Nanobody variants against a putative tRNA methyltransferase

The surface covered by this nanobody is formed by two helical stretches, with nearby loops and strands, on a putative tRNA (cytidine(34)-2'-O)-methyltransferase. It mixes acidic and amide side chains with leucines and phenylalanines. All structures and binding changes described here came from computation, and none was measured.

Target sequence: MALHVVLFQPEIPANTGNIARTCAATNTALHLIRPLGFSTDDKMLRRAGLDYWEFVNIHYYDSLDHFFQQNQNGDFYYITKFGKRYYTSYDFSDPSKEIFFIFGRETTGLPKELLAENEDRCLRIPMTENVRALNLSNTAAILVYEALRQQSFHGLS

Starting nanobody: QVKLEESGGGLVQAGGSLRLSCAASGRIFRIYSMGWFRQTPGKERELVAAIYLDDGSTHYADSVKGRFTISRDNAKSTVYLQMNSLKPEDTAVYYCAARRRYRPPGYWGPGTQVTVSS

A model of the two together, with the target as the first chain:
Amino acid sequence: MALHVVLFQPEIPANTGNIARTCAATNTALHLIRPLGFSTDDKMLRRAGLDYWEFVNIHYYDSLDHFFQQNQNGDFYYITKFGKRYYTSYDFSDPSKEIFFIFGRETTGLPKELLAENEDRCLRIPMTENVRALNLSNTAAILVYEALRQQSFHGLS
Amino acid sequence: QVKLEESGGGLVQAGGSLRLSCAASGRIFRIYSMGWFRQTPGKERELVAAIYLDDGSTHYADSVKGRFTISRDNAKSTVYLQMNSLKPEDTAVYYCAARRRYRPPGYWGPGTQVTVSS
Repeated sequence: MALHVVLFQPEIPANTGNIARTCAATNTALHLIRPLGFSTDDKMLRRAGLDYWEFVNIHYYDSLDHFFQQNQNGDFYYITKFGKRYYTSYDFSDPSKEIFFIFGRETTGLPKELLAENEDRCLRIPMTENVRALNLSNTAAILVYEALRQQSFHGLS
Repeated sequence: QVKLEESGGGLVQAGGSLRLSCAASGRIFRIYSMGWFRQTPGKERELVAAIYLDDGSTHYADSVKGRFTISRDNAKSTVYLQMNSLKPEDTAVYYCAARRRYRPPGYWGPGTQVTVSS
């Protein structure tokens, strides 16, 4: 079983740090597509509260195209408020699949062309009109744990 | 709707060179990048080199940097992999692959065997 969280050009180090903690707790791989809005120097990571970085299998990419070239066999899902389907609409229960949840920049989200090319795999988290969006780290945790729920939390206690 | 045909594989002694070619035909205007993957028995395919057809920029696996060069013809329908200073660990089936933008590789050739004897 392999779950993957992909952050496209993440901007806010505290969000990435909280996501890294979730990934460490769930044995989830973390993929970061450059440019990052923060330094990955050990000192700067510790200042940002990113204590779990060393426990996470972290991969870096120079572009979305580099990421797709490297991950030819993945099942990719794009988390966006523009998605036509709820995040619960797909089957994440097969432990032999490499499942990738892809999240955009905190300010501008994912590129429009990427979403247009992958409309059937764009998922949203339903919410009231009172807020424009959830914090990136919350959205990542929701997706990881929905997949884990479908897999009956295999390998976790 | 896109067909890829590799050629140029074979047997070569360590330290030697080979040049692989991959010809693309069909609806090639949809192709954003082409590249080479290799696979040894019991292992997953690994990326060797890629070239972007719009600007010619390239990417190489660390294991082949400085030894292999990917290039293309002017019509952007044929991609070449020049393999120099070959080592026994380069022995594999080499696959040409092509992809549309924002997608993993969707078009694959049948593969060509490269064997490097020690």

Residues are numbered sequentially along each chain, not by an antibody convention. In the starting model, the binder's CDR1, CDR2 and framework lay along the target segment from Asp65 to Gln72, while CDR3 reached across to the helix bearing Glu113 and Glu117. Each mutant was made from, and compared with, the best design so far, called the incumbent.

1. Applied to the starting binder, Tyr52→Phe in CDR2 was predicted to benefit binding. The tyrosine had rested on the target's Asp65, and the phenylalanine reached His66 as well. Elsewhere, the binder's Tyr32 lost its hydrogen bond to Asp65, and its His59 left the target's His66 and Gln70. Without the hydroxyl, the ring perhaps sat better against the helix. This mutant became the incumbent.

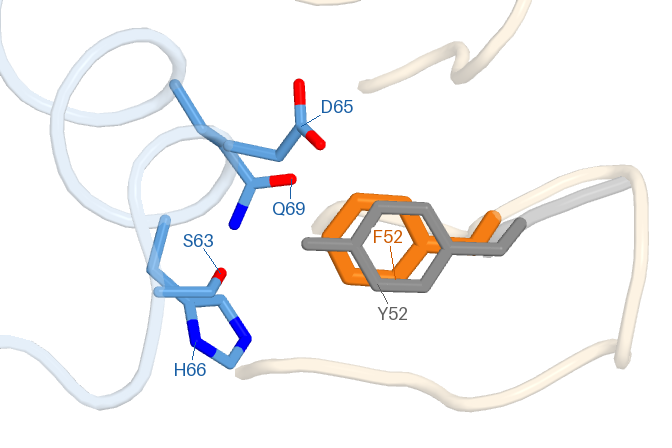
Tyr52→Phe beside the target's Asp65, His66 and Gln69, with the old side chain gray, the new one orange and target residues blue. Dashes in these pictures mark polar contacts in a single prediction; some don't hold up in repeat predictions, and the text doesn't count them.

2. Following Arg99→Phe in CDR3, the target was expected to be bound far more weakly. The arginine had lain against the target's Asp65 and Gln69 and formed a salt bridge with Asp65. Phenylalanine cannot pair with a carboxylate, and the mutant could not be placed reliably, suggesting that this version of the binder depended on the arginine.

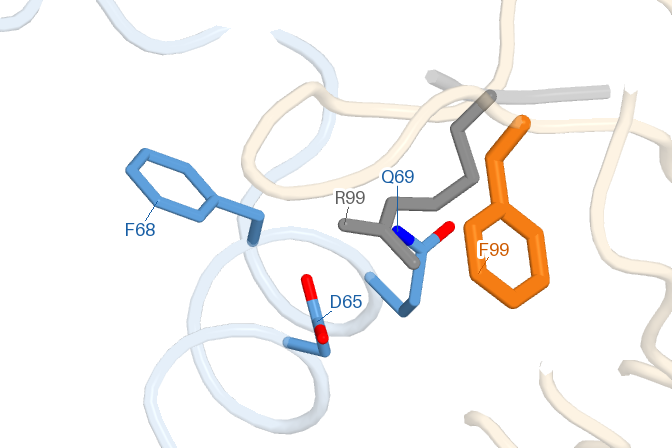
Arg99→Phe near the target's Asp65, Phe68 and Gln69.

3. The mutant bearing Ile31→Val in CDR1, with Arg99→Phe and Tyr102→Phe in CDR3, fell far short of the incumbent in predicted binding. Ile31 had made no consistent contact, whereas Tyr102 had covered the target's Leu64, Glu113 and Leu114. Again no dependable complex emerged. The loss of Arg99 could account for that by itself, so little was learned about the other replacements.

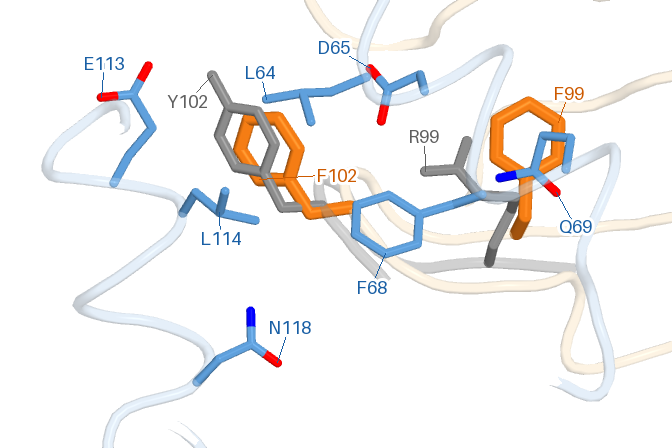
Tyr102→Phe and Arg99→Phe among the target's Leu64, Asp65, Gln69, Glu113 and Leu114.

4. Together, Ile28→Thr and Tyr32→Phe in CDR1 and Arg103→Lys in CDR3 were predicted to improve binding. The lysine kept the arginine's hydrogen bond to the backbone of the target's Glu117 and added one to Asn118. Position 28 stayed clear of the target, and Phe32 came away from Asp65. The binder's Arg100 and Arg101 lost salt bridges to Glu117 and Asp65, respectively. The shorter lysine may have suited the helix end, but its contribution was not isolated. All three replacements were kept.

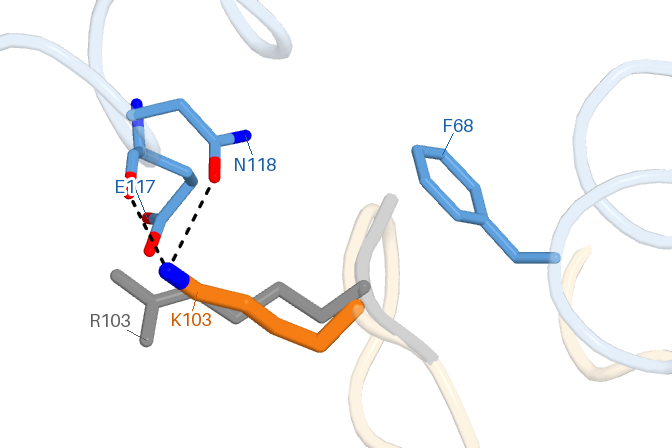
Arg103→Lys beside the target's Phe68, Glu117 and Asn118.

5. With Tyr102→Gln and Pro104→Leu in CDR3, computed binding was much poorer, and the incumbent stayed. Tyr102 had spread over the target's Leu64, Leu114, Glu113 and Glu117, while Pro104 had rested on its Gln72 and Phe76. No reliable binding mode remained. Glutamine offers leucines little nonpolar surface, and removing a proline frees the backbone, so either could have unsettled the loop.

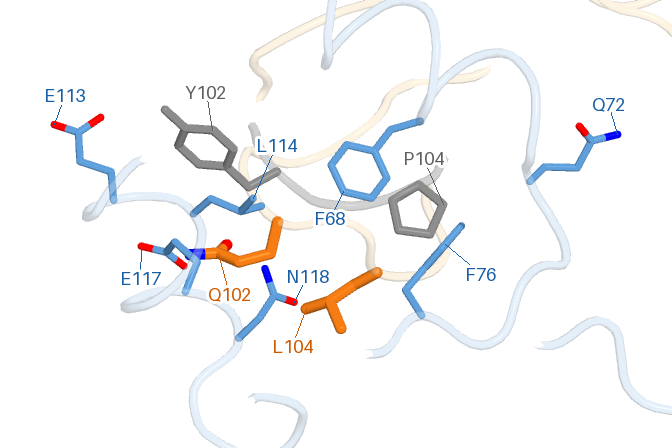
Tyr102→Gln and Pro104→Leu laid onto the earlier design's pose, near the target's Gln72, Phe76, Glu113 and Leu114.

6. The mutant carrying Arg99→Phe, Tyr102→Phe and Pro105→Gln, all in CDR3, outperformed the incumbent in the prediction and replaced it. Phe99 gave up the salt bridge to the target's Asp65 and lay against Gln69 and Gln72, where Pro105 had been; Gln105 made no lasting contact. Phe102 lost the tyrosine's hydrogen bond to Glu113 but kept the target's leucines and reached Pro111. Since Phe99 had fared badly before, removing Pro105 may have made room for its ring, although the replacements from mutant 4 were also now present.

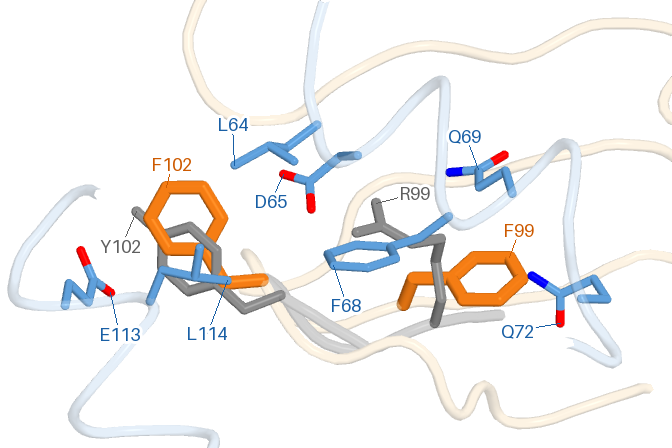
Tyr102→Phe and Arg99→Phe against the target's Leu64, Gln69, Gln72 and Leu114.

7. Introducing Arg101→Tyr, Lys103→Tyr and Pro104→Met into CDR3 was predicted to be severely detrimental. Arg101 had paired with the target's Glu113, Lys103 had bonded to the backbone of Glu117, and Pro104 had sat on Phe68 and Phe76. The mutant found no convincing orientation and was dropped. Lost positive charge beside an acidic helix and a looser loop were both plausible causes.

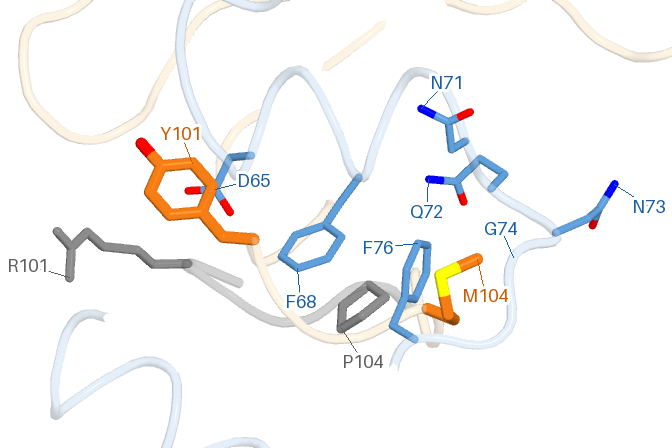
Arg101→Tyr and Pro104→Met laid onto the earlier design's pose, near the target's Asp65, Phe68, Gln72 and Phe76.

8. After Phe32→Tyr in CDR1 and Phe52→Asn in CDR2, the target was expected to be bound more tightly. The restored tyrosine settled on the target's Asp65, while the asparagine abandoned the ring's contacts with Asp65 and His66. The binder's Ser33 gained a hydrogen bond to the target's Gln69, and its Pro104 backbone gained one to Gln72. A smaller residue at 52 may have let the neighbouring loops shift. Both replacements were carried forward.

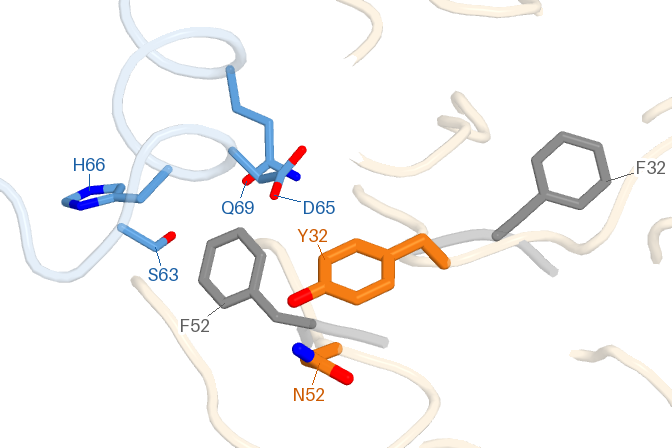
Phe52→Asn and Phe32→Tyr beside the target's Asp65, His66 and Gln69.

9. The combination of Tyr32→Arg in CDR1, His59→Lys in CDR2 and Phe102→Leu in CDR3 greatly underperformed the incumbent in modelled binding. It removed rings that had touched the target's Asp65, His66 and the Leu64/Leu114 patch, respectively, and the complex could no longer be modelled with confidence. Added positive charge evidently did not compensate, though no single replacement could be blamed.

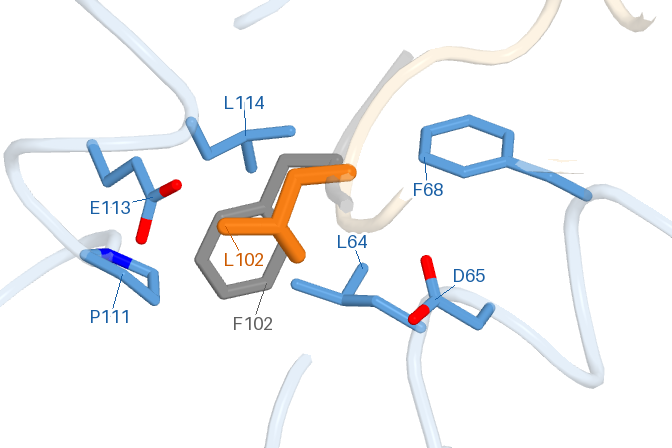
Phe102→Leu near the target's Leu64, Pro111, Glu113 and Leu114.

10. Applied together, Phe29→Ser and Arg30→Ile in CDR1 and Phe102→Leu in CDR3 were predicted to weaken binding, and were not kept. Neither CDR1 position engaged the target before or after. Leu102 still met the target's Leu64, Glu113 and Leu114, but lost Pro111 and the backbone hydrogen bond to Asn118. The binder's Arg100, which had regained its salt bridge to Glu117, lost it again. Leucine seemed too small for the patch, although the CDR1 replacements may have contributed.

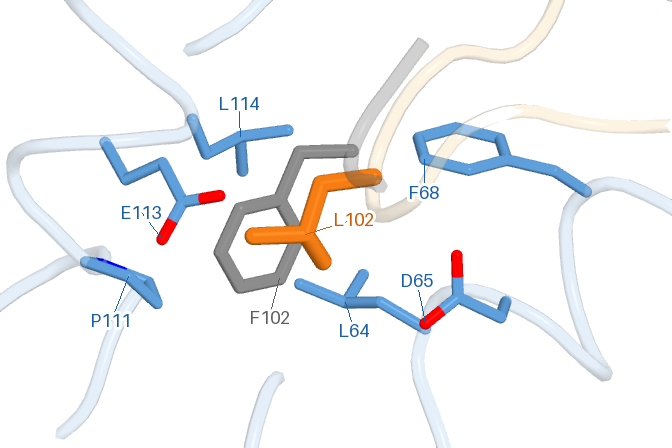
Phe102→Leu with the target's Leu64, Asp65, Pro111 and Leu114.

11. Following Asn52→Phe alone, predicted binding was weaker, so the asparagine stayed. The ring recovered the target's Asp65 and His66, but the binder's Tyr32 left Asp65, its Ser33 lost the bond to Gln69, and its Arg100 parted from Glu117. In this background, the ring's own contacts apparently did not repay the disturbance to the rest of the interface.

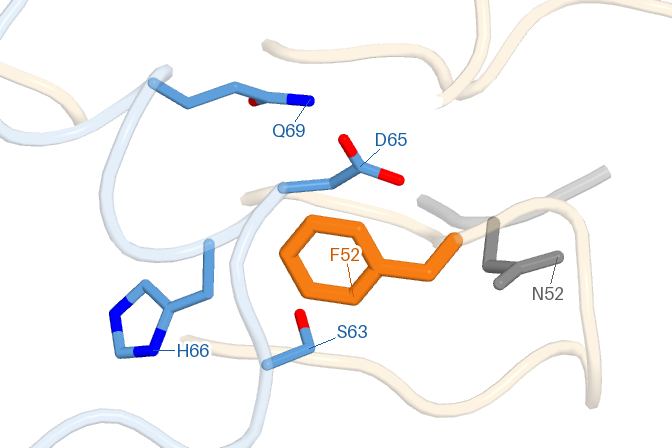
Asn52→Phe beside the target's Ser63, Asp65, His66 and Gln69.

12. The mutant with Ile31→Val and Tyr32→Phe in CDR1 performed much like the incumbent in the prediction and did not displace it. Position 31 remained out of contact, and Phe32 lay on the target's Asp65 as the tyrosine had, though the binder's Phe102 lost its backbone bond to that aspartate. The hydroxyl at 32 therefore seemed dispensable here.

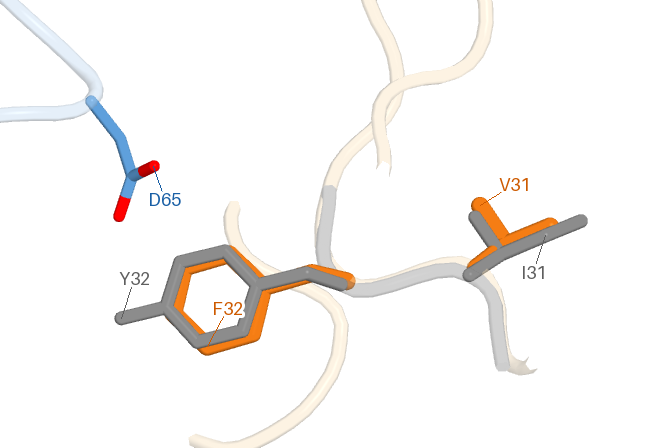
Tyr32→Phe and Ile31→Val near the target's Asp65.

13. Combining Tyr32→Gln in CDR1 with Arg100→Ser and Pro104→Gln in CDR3 was predicted to harm binding badly. Tyr32 had covered the target's Asp65, and Arg100 had paired with Glu117. Pro104 had nestled against Phe68 and Phe76, with its backbone bonded to Gln72. No trustworthy complex was obtained, and the mutant was discarded. A flexible, polar glutamine would be a poor substitute for proline against aromatic rings, but the other losses could have mattered as much.

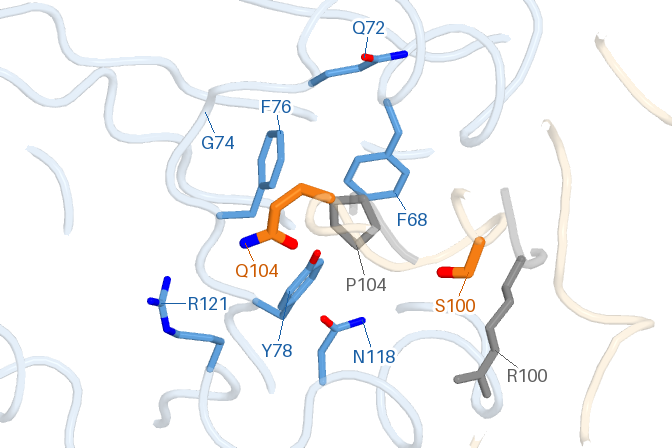
Pro104→Gln and Arg100→Ser near the target's Phe68, Gln72, Phe76 and Asn118.

14. With Phe102→Leu on its own, the target was expected to be bound less well, and the incumbent stood. As in mutant 10, leucine kept the target's Leu64, Glu113 and Leu114 while losing Pro111 and the backbone bond to Asn118. This isolated the cost of the replacement and suggested that hydrophobicity was not enough: a broad, flat ring spanned the patch better.

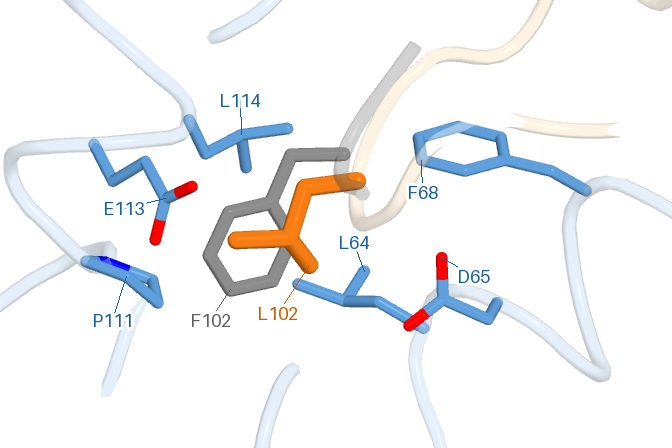
Phe102→Leu among the target's Leu64, Phe68, Pro111 and Leu114.

15. The mutant bearing Phe29→Ser in CDR1, Asn52→Phe in CDR2 and Phe102→Tyr in CDR3 surpassed the incumbent in computed binding. Position 29 remained off the target, and Tyr102 reproduced the phenylalanine's contacts. Phe52 again met the target's Asp65 and His66, this time without the losses seen in mutant 11. Its effect thus appeared to depend on context, but the contacts did not reveal which companion made the difference. All three replacements were adopted.

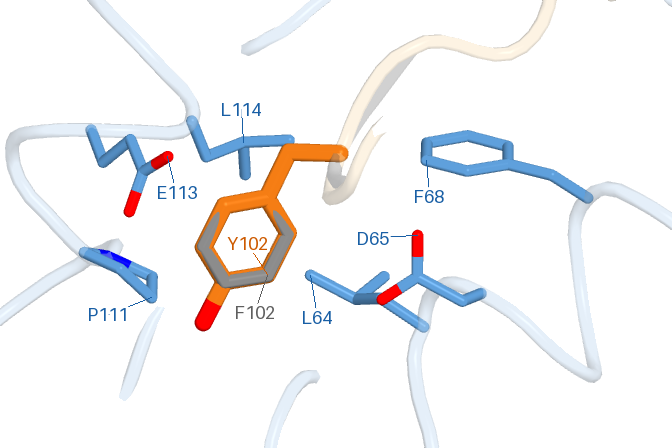
Phe102→Tyr against the target's Leu64, Pro111, Glu113 and Leu114.

16. Phe52→Ser in CDR2 with Arg100→Asn in CDR3 was predicted to be strongly detrimental, and neither was kept. Serine did not reach the target's Asp65 and His66, while Asn100 lost the salt bridge to Glu117 and only grazed Asp65. Earlier designs had improved without one or the other of these interactions, so losing both together may have been what hurt.

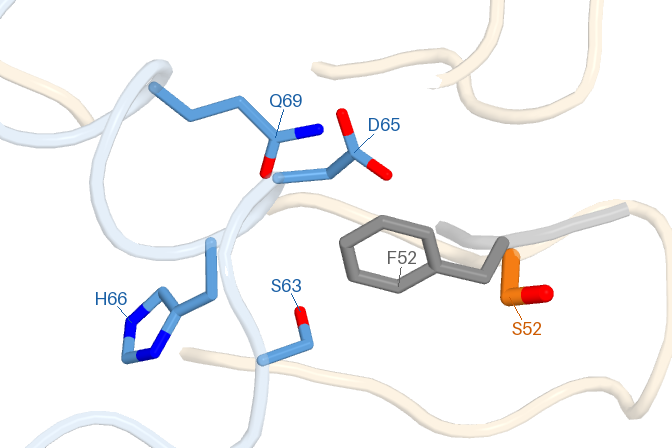
Phe52→Ser beside the target's Ser63, Asp65, His66 and Gln69.

17. After Arg30→Ser in CDR1, with Arg101→Gln and Lys103→Tyr in CDR3, modelled binding was weaker than the incumbent's. Ser30 lost a salt bridge that the arginine had by then formed with the target's Glu117. Position 101 was marginal before and after. Tyr103 leaned on Glu117 but lacked the lysine's hydrogen bond to its backbone. Stripping positive charge from beside this acidic helix probably contributed, and the mutant was set aside.

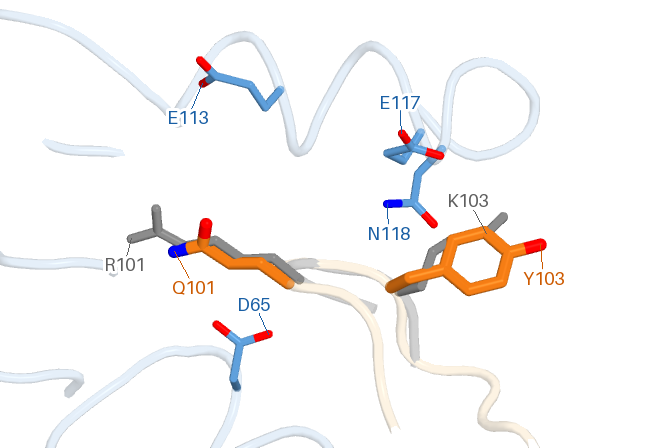
Lys103→Tyr and Arg101→Gln near the target's Asp65, Glu113, Glu117 and Asn118.

The best design overall was mutant 15, which had a confidently modelled interface and was predicted to bind far better than the start. It carried Ile28→Thr, Phe29→Ser, Tyr52→Phe, Arg99→Phe, Arg103→Lys and Pro105→Gln, with the tyrosines at 32 and 102 restored.

Final nanobody: QVKLEESGGGLVQAGGSLRLSCAASGRTSRIYSMGWFRQTPGKERELVAAIFLDDGSTHYADSVKGRFTISRDNAKSTVYLQMNSLKPEDTAVYYCAAFRRYKPQGYWGPGTQVTVSS

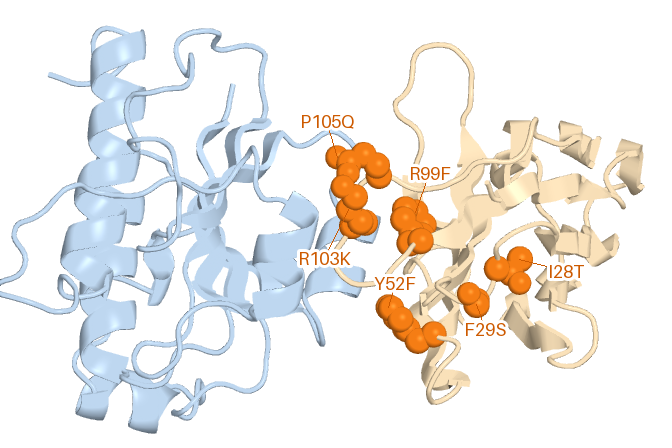
The whole final complex, with the target pale blue, the binder pale orange and side chains that differ from the start as orange spheres.

For this target, the predictions favored an aromatic ring at binder position 102, tyrosine or phenylalanine, spanning the target's Leu64, Pro111, Glu113 and Leu114. They also favored keeping the binder's Pro104 against the target's Phe68 and Phe76. Every mutant lacking that proline lost a reliable pose, although each had other replacements too. Around the target's Glu117, the preferred design offered basic side chains: Arg30 and Arg100 for the carboxylate, and Lys103 for the backbone.

Along the other helix, the preferences were more conditional. Either tyrosine or phenylalanine served at binder position 32 over the target's Asp65. Phe52 on Asp65 and His66 helped or hurt depending on the rest of the binder, and Phe99 on Gln69 and Gln72 was favored only in designs that also carried Gln105 and the replacements from mutant 4. The predictions argued against leucine at 102, against removing several positive charges facing the acidic helix, and against assuming that a replacement will behave alike in every background.